Researcher: The target is a bacterial histidine triad nucleotide-binding protein.

Target sequence: MTESEDCLFCRIRDGEIPGEFVHRDDKAFAIRDISPRAPVHILIIPTEHIPSVGEITDAQLPVMGTLTGIANRLAKSEGISESGYRLAINNGPDAHMTVPHLHMHLIGGRSLGAEG

Starting minibinder: SAERHLRRTFELLERELNTPARHLGYEDASFRWRHRGRVFEMEVKAPEAFREGYAYVALLDSEARKRGFRFRARVERLPR

Predicted complex (target, then binder):
């Protein structure tokens, strides 16, 4: 409640802070990263405020399939299905997770560096 | 009003940029906003590696200008 009101992604979902939406439904939304690391860099985000993938409950697990499905559709519409893309979920400080609301990165459109 | 909307937007983004989750690994970073008359200001102390922080400061600049306000940023670049 208070956490949801103070969450950047919840505020973008609710139209209080601008975002560049590329997908939106009752389960998840997707926006372009404001500081993209590649020609295609999209954040795919559950509408429900889940603090991190590490805190996901069994009841919430199906959302991971939803995010992946959206990622694959966006990869197709962005034209990077054949060239390749990376899906990444950061958890914790060593992974540089910056917003405490579960989100999946879809990154592509160029040759990408190695993980880590 | 435009002014109230901007104040709320600056306040939220300042908080989001300063939270522990936002600043993991950047403990000395800070973002502070101020509003006087037709000017919004942002004091920024952050490493250049915190790209999202700088991108959101640029968003605030754009949002203020769109609504007829001026924007100033004072930036101290941190080493890490």
């Amino acid at each position: 409640m208070t956490e949801s009101e103070d969450c950047l992604f919840c505020r973008i979902r609710d139209g209080e802070i601008p975002g560049e939406f590329v997908h939106r439904d009752d389960k998840a939304f997707a926006i372009r990263d404001i500081s993209p690391r590649a020609p295609v860099h999209i954040l795919i985000i559950p509408t429900e405020h889940i603090p991190s993938v590490g805190e996901i409950t069994d009841a919430q697990l199906p959302v991971m399939g939803t995010l992946t499905g959206i990622a694959n559709r966006l990869a197709k519409s962005e034209g990077i299905s054949e060239s390749g893309y990376r899906l990444a979920i950061n958890n914790g400080p060593d992974a540089h997770m910056t917003v405490p609301h579960l989100h999946m990165h879809l990154i592509g459109g160029r040759s990408l560096g190695a993980e880590g | 009003s435009a002014e109230r909307h901007l104040r709320r937007t600056f306040e939220l983004l300042e908080r989001e940029l300063n939270t522990p989750a936002r600043h993991l690994g950047y403990e000395d970073a800070s973002f502070r906003w101020r509003h006087r008359g037709r000017v919004f200001e942002m004091e920024v102390k952050a490493p250049e590696a915190f790209r999202e922080g700088y991108a959101y400061v640029a968003l605030l600049d754009s949002e203020a200008r769109k609504r007829g306000f001026r924007f100033r940023a004072r930036v101290e670049r941190l080493p890490r």

Modeller: All structures and binding outcomes here are predicted rather than measured.

Researcher: What do R22Y in the binder's first helix and A55F in its second do?

Modeller: They are predicted to diminish binding. Both add aromatic bulk, but neither design is placed reliably on the target, so contacts cannot explain the result. The start remains the reference, our best design so far.

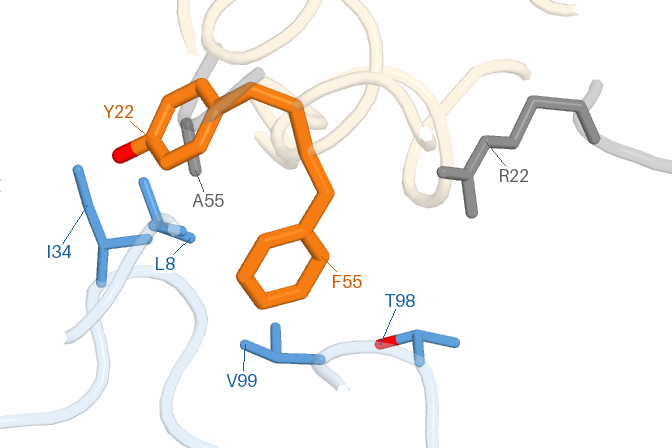
R22Y and A55F overlaid near target Leu8, Ile34 and Thr98, with old side chains gray, new ones orange and target residues blue. Each close-up shows one of several predicted models, with close polar atoms joined by dashes; the text counts only contacts that most of the models share.

Researcher: And E16I in the first helix with Y56W in the second?

Modeller: This pair is also predicted to diminish binding. The binder's placement remains uncertain, leaving the cause unknown.

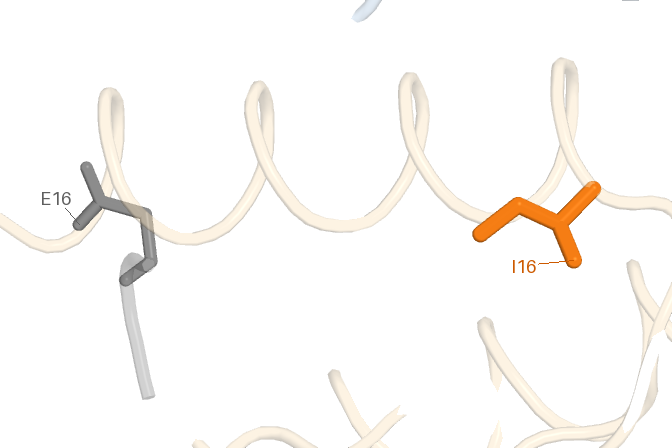
E16I, with the two binders overlaid.

Researcher: What about P20M and H23R, both in the first helix?

Modeller: They are predicted to boost binding greatly, and this mutant becomes the reference. The binder now docks convincingly: Met20 rests against target Thr98, while Arg23 hydrogen-bonds to that residue's backbone and meets target Pro100. Removing proline may also steady the helix, though neither mutation can be credited alone.

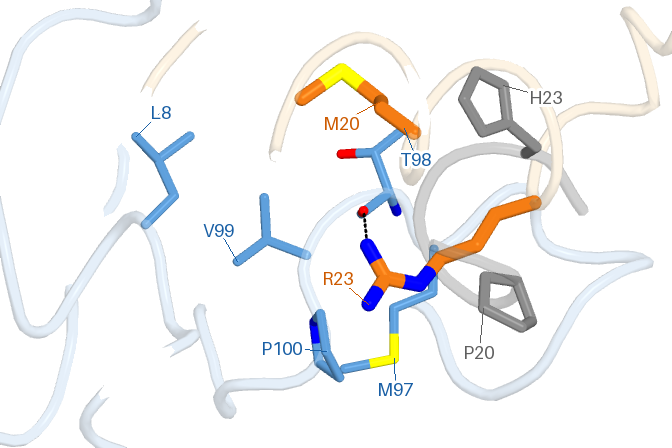
P20M and H23R beside target Leu8, Thr98 and Pro100.

Researcher: How do R51E and A55L fare in the second helix?

Modeller: They are predicted to diminish binding sharply, and docking becomes uncertain. In the reference, Arg51 hydrogen-bonds to target Ser35 and the Pro36 backbone, while Ala55 sits against target Ile34. Glutamate cannot donate those bonds, and leucine may crowd the site.

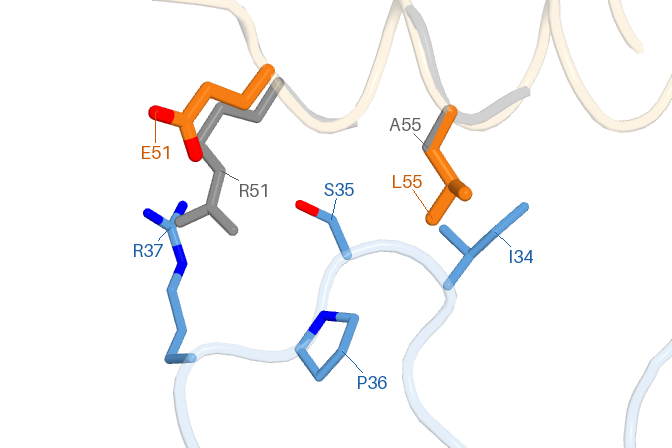
R51E and A55L overlaid near target Ile34, Ser35, Pro36 and Arg37.

Researcher: And M20R with E52S in the second helix?

Modeller: These are predicted to diminish binding greatly, leaving no dependable placement. Reference Met20 contacts target Thr98, whereas Glu52 only grazes target Ser35. Putting a charge in methionine's place is a plausible cause, but this mutant doesn't isolate it.

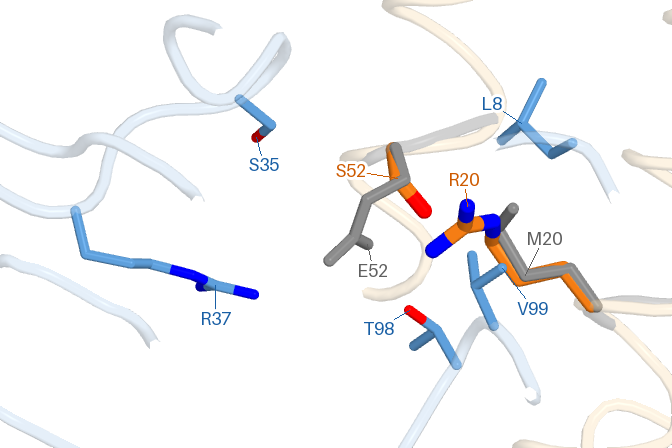
M20R and E52S overlaid near target Leu8, Ser35 and Thr98.

Researcher: What does E16F do alone?

Modeller: It is predicted to boost binding greatly and joins the reference. Binder Glu16 contacts only target Leu8, but Phe16 reaches the target's Asp6, Cys7, Leu8, Arg11 and Ile17. The broad ring probably buries nonpolar surface that glutamate covers poorly, outweighing the loss of binder Arg23's hydrogen bond to target Thr98.

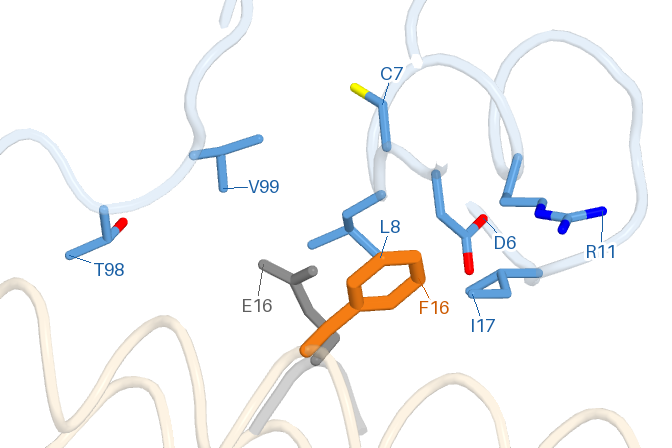
E16F among target Asp6, Cys7, Leu8, Arg11 and Ile17.

Researcher: What about R23Y and L24Y in the first helix?

Modeller: Together they are predicted to diminish binding markedly. Tyr23 keeps arginine's contact with target Thr98 but trades Pro100 for Pro93 and Met97. Tyr24 retains target His96 but loses leucine's contact with Thr98. The rings may fit this loop poorly.

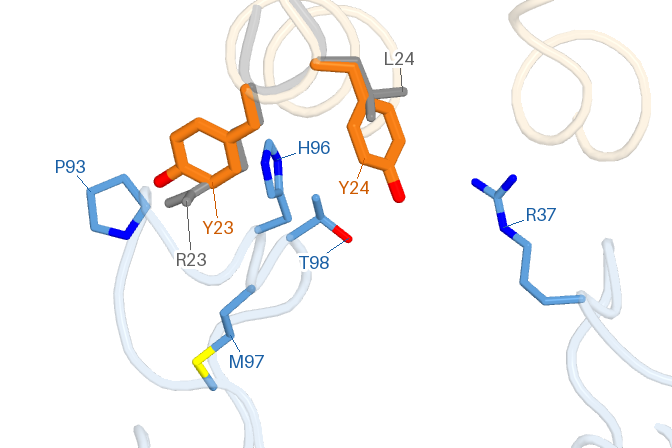
R23Y and L24Y overlaid near target Pro93, His96, Met97 and Thr98.

Researcher: And F16V with R51P?

Modeller: That combination is predicted to diminish binding steeply. Valine keeps none of phenylalanine's contacts, presumably being too short. Proline loses Arg51's hydrogen bond to the target's Pro36 backbone and may disturb the helix. A new salt bridge between binder Glu52 and target Arg37 doesn't compensate.

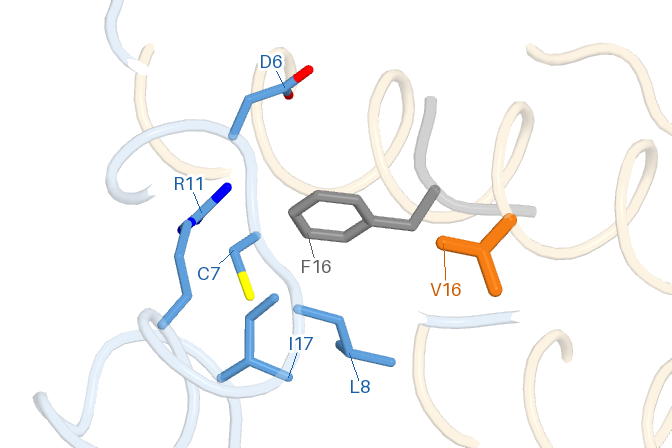
F16V beside target Leu8, Arg11 and Ile17.

Researcher: What happens with L24Y by itself?

Modeller: Even alone, it is predicted to diminish binding greatly. Like leucine, tyrosine touches target His96 and Thr98, but binder Phe16 exchanges target Asp6 and Cys7 for Val99. The larger side chain may nudge the whole helix.

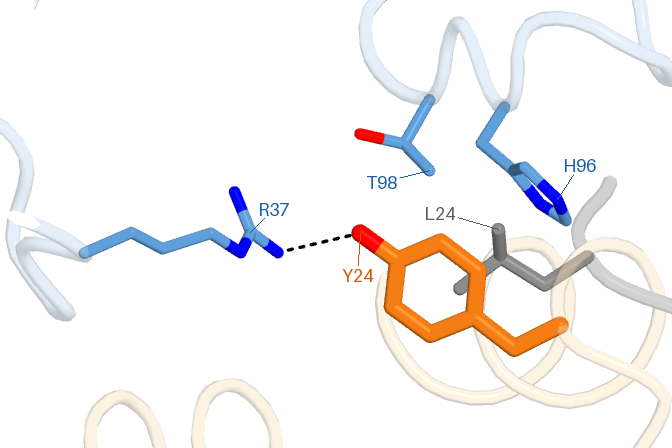
L24Y beside target Arg37, His96 and Thr98.

Researcher: And M20E?

Modeller: It is predicted to diminish binding severely. Glutamate keeps methionine's contact with target Thr98 but loses Leu8, and binder Phe16 again leaves target Asp6 and Cys7. A carboxylate probably suits this nonpolar spot poorly, consistent with the mutant carrying charged Arg20.

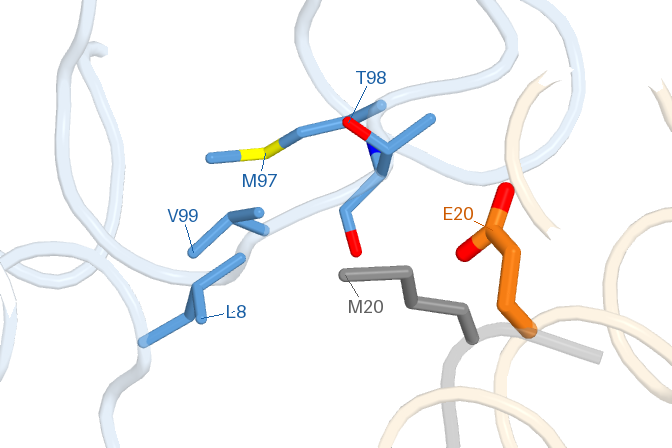
M20E near target Leu8, Thr98 and Val99.

Researcher: How about F16N with Y56R?

Modeller: The pair is predicted to diminish binding greatly. Phe16's contacts disappear, as do Tyr56's with target Leu8 and Ile34, and the binder shifts. Neither polar replacement finds a lasting partner, suggesting that this surface favors hydrophobic packing.

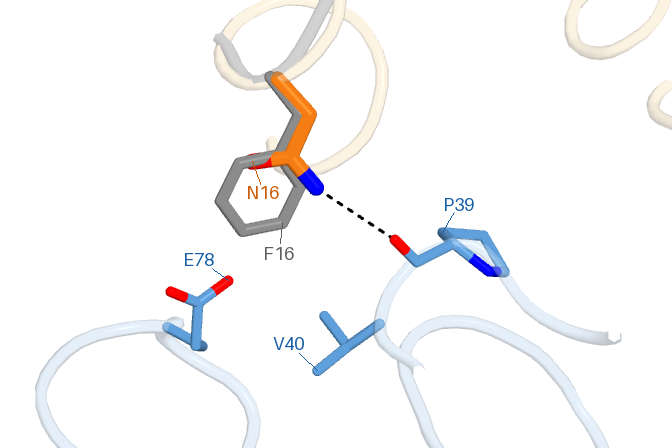
F16N overlaid in the mutant's pose, with target Pro39, Val40 and Glu78.

Researcher: What about L12K, in the first helix, with L24Y?

Modeller: These too are predicted to diminish binding sharply, with no reliable docking. Reference Leu12 lies against target Arg11 and Ile17, where lysine could be repelled by the arginine. However, L24Y is damaging alone, so lysine's share is unclear.

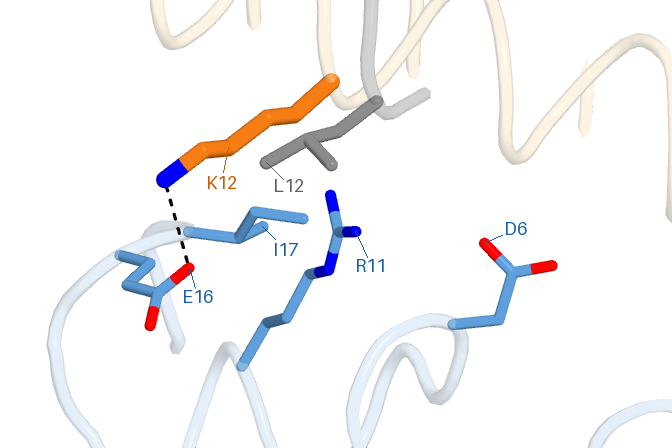
L12K near target Arg11, Glu16 and Ile17.

Researcher: And T9I in the first helix with S62R in the second?

Modeller: They are predicted to boost binding, and both enter the reference. Thr9 merely brushes target Glu16, whereas Ile9 settles against target Pro18. Arg62 grazes target Ile34, where serine has no steady contact. Added nonpolar packing may explain the gain, though the mutations aren't separated.

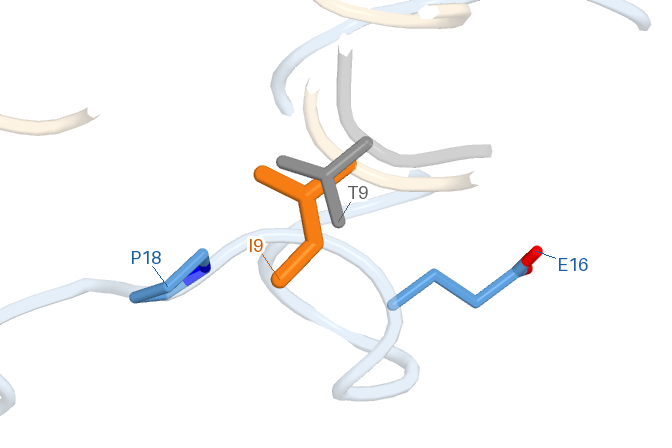
T9I beside target Glu16 and Pro18.

Researcher: What do L59Q and R62V do in the second helix?

Modeller: They are predicted to diminish binding greatly, and the placement becomes doubtful. Reference Leu59 spans target Pro18 and Ile34, so making it polar plausibly costs more than losing Arg62's glancing contact.

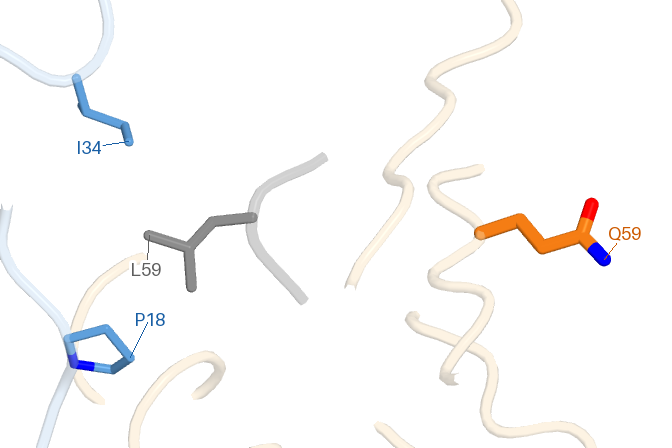
L59Q overlaid near target Pro18 and Ile34.

Researcher: And I9Q with Y56N?

Modeller: This combination is predicted to diminish binding substantially. Gln9 swaps packing against target Pro18 for a hydrogen bond to the target's Glu16 backbone. Asn56 loses target Leu8 and scarcely reaches Ile34. The new bond apparently cannot repay the lost hydrophobic contact.

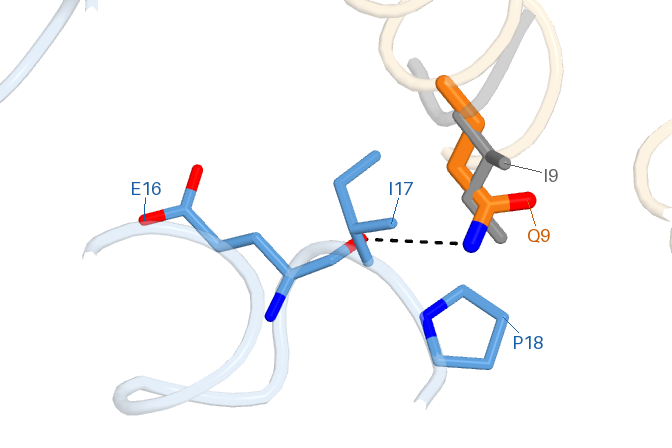
I9Q beside target Glu16, Ile17 and Pro18.

Researcher: How about A55G and D61E in the second helix?

Modeller: They are predicted to leave binding about the same, so the reference stays. Glycine loosens alanine's contacts with target Ile34 and Ser35, while neither acid at position 61 engages the target steadily. Binder Arg23 and Glu52 lose their respective hydrogen bonds to the target's Met97 backbone and Thr98, apparently at little cost.

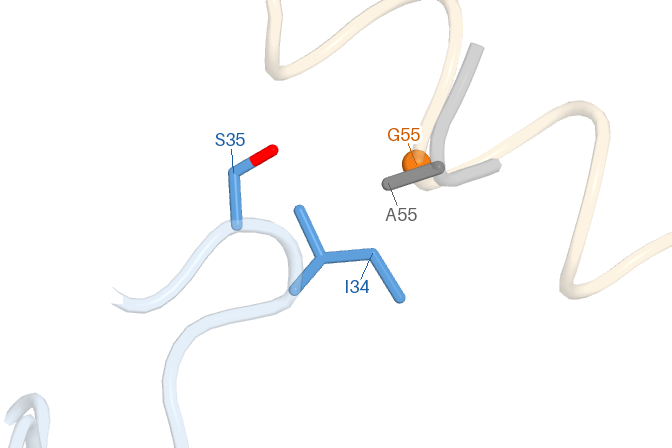
A55G beside target Ile34 and Ser35.

Researcher: And E52Q with R62P?

Modeller: These are predicted to diminish binding strongly. Gln52 loses the hydrogen bond to target Thr98, and Pro62 loses the light touch on target Ile34. Binder Ile9, Met20 and Ala55 also shed contacts, perhaps because proline distorts the helix.

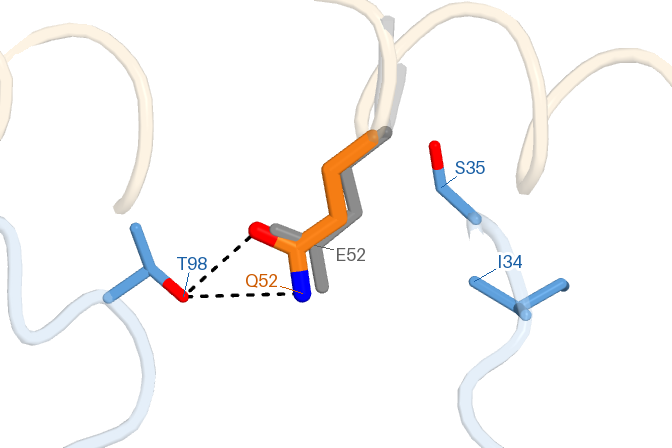
E52Q near target Ile34, Ser35 and Thr98.

Researcher: What about E52V alone?

Modeller: Predicted binding is essentially unchanged, and the reference stands. Valine gives up the bond to target Thr98 and only skims Ile34 and Ser35. That bond therefore seems dispensable, which points toward proline as the previous mutant's problem.

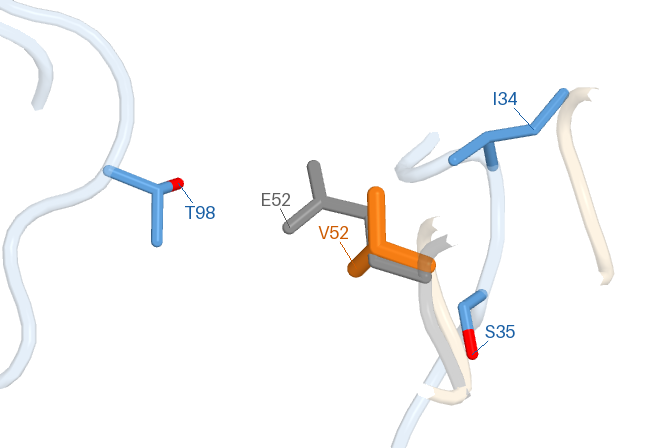
E52V near target Ile34, Ser35 and Thr98.

Researcher: Which design is best overall?

Modeller: The one carrying T9I, E16F, P20M, H23R and S62R, which together are predicted to boost binding greatly over the start, with a confidently modelled interface.

Final sequence: SAERHLRRIFELLERFLNTMARRLGYEDASFRWRHRGRVFEMEVKAPEAFREGYAYVALLDREARKRGFRFRARVERLPR

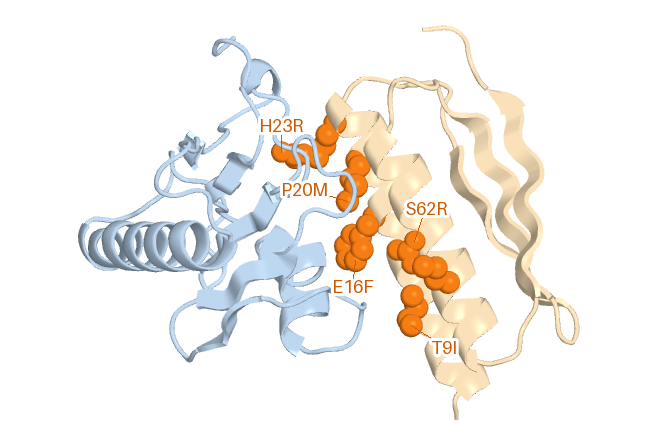
The final complex, with the target pale blue, the binder pale orange and side chains differing from the start as orange spheres.

Researcher: What does this target want from a binder?

Modeller: The predictions favor a hydrophobic face across two helices. The clearest preferences are a large ring at binder position 16, against target Leu8, Arg11 and Ile17; nonpolar methionine at 20, against target Leu8; and leucine rather than tyrosine at 24, beside target His96 and Thr98.

Paired mutations give less direct support to the binder's aliphatic Ile9, Leu12 and Leu59 and aromatic Tyr56, which together cover target Ile17, Pro18 and Ile34, and to binder Arg23 beside target Pro100. Binder position 52 tolerates valine, and 55 seems best kept small.

They disfavor charge at 20, small or polar replacements across the hydrophobic face, and probably proline within either helix.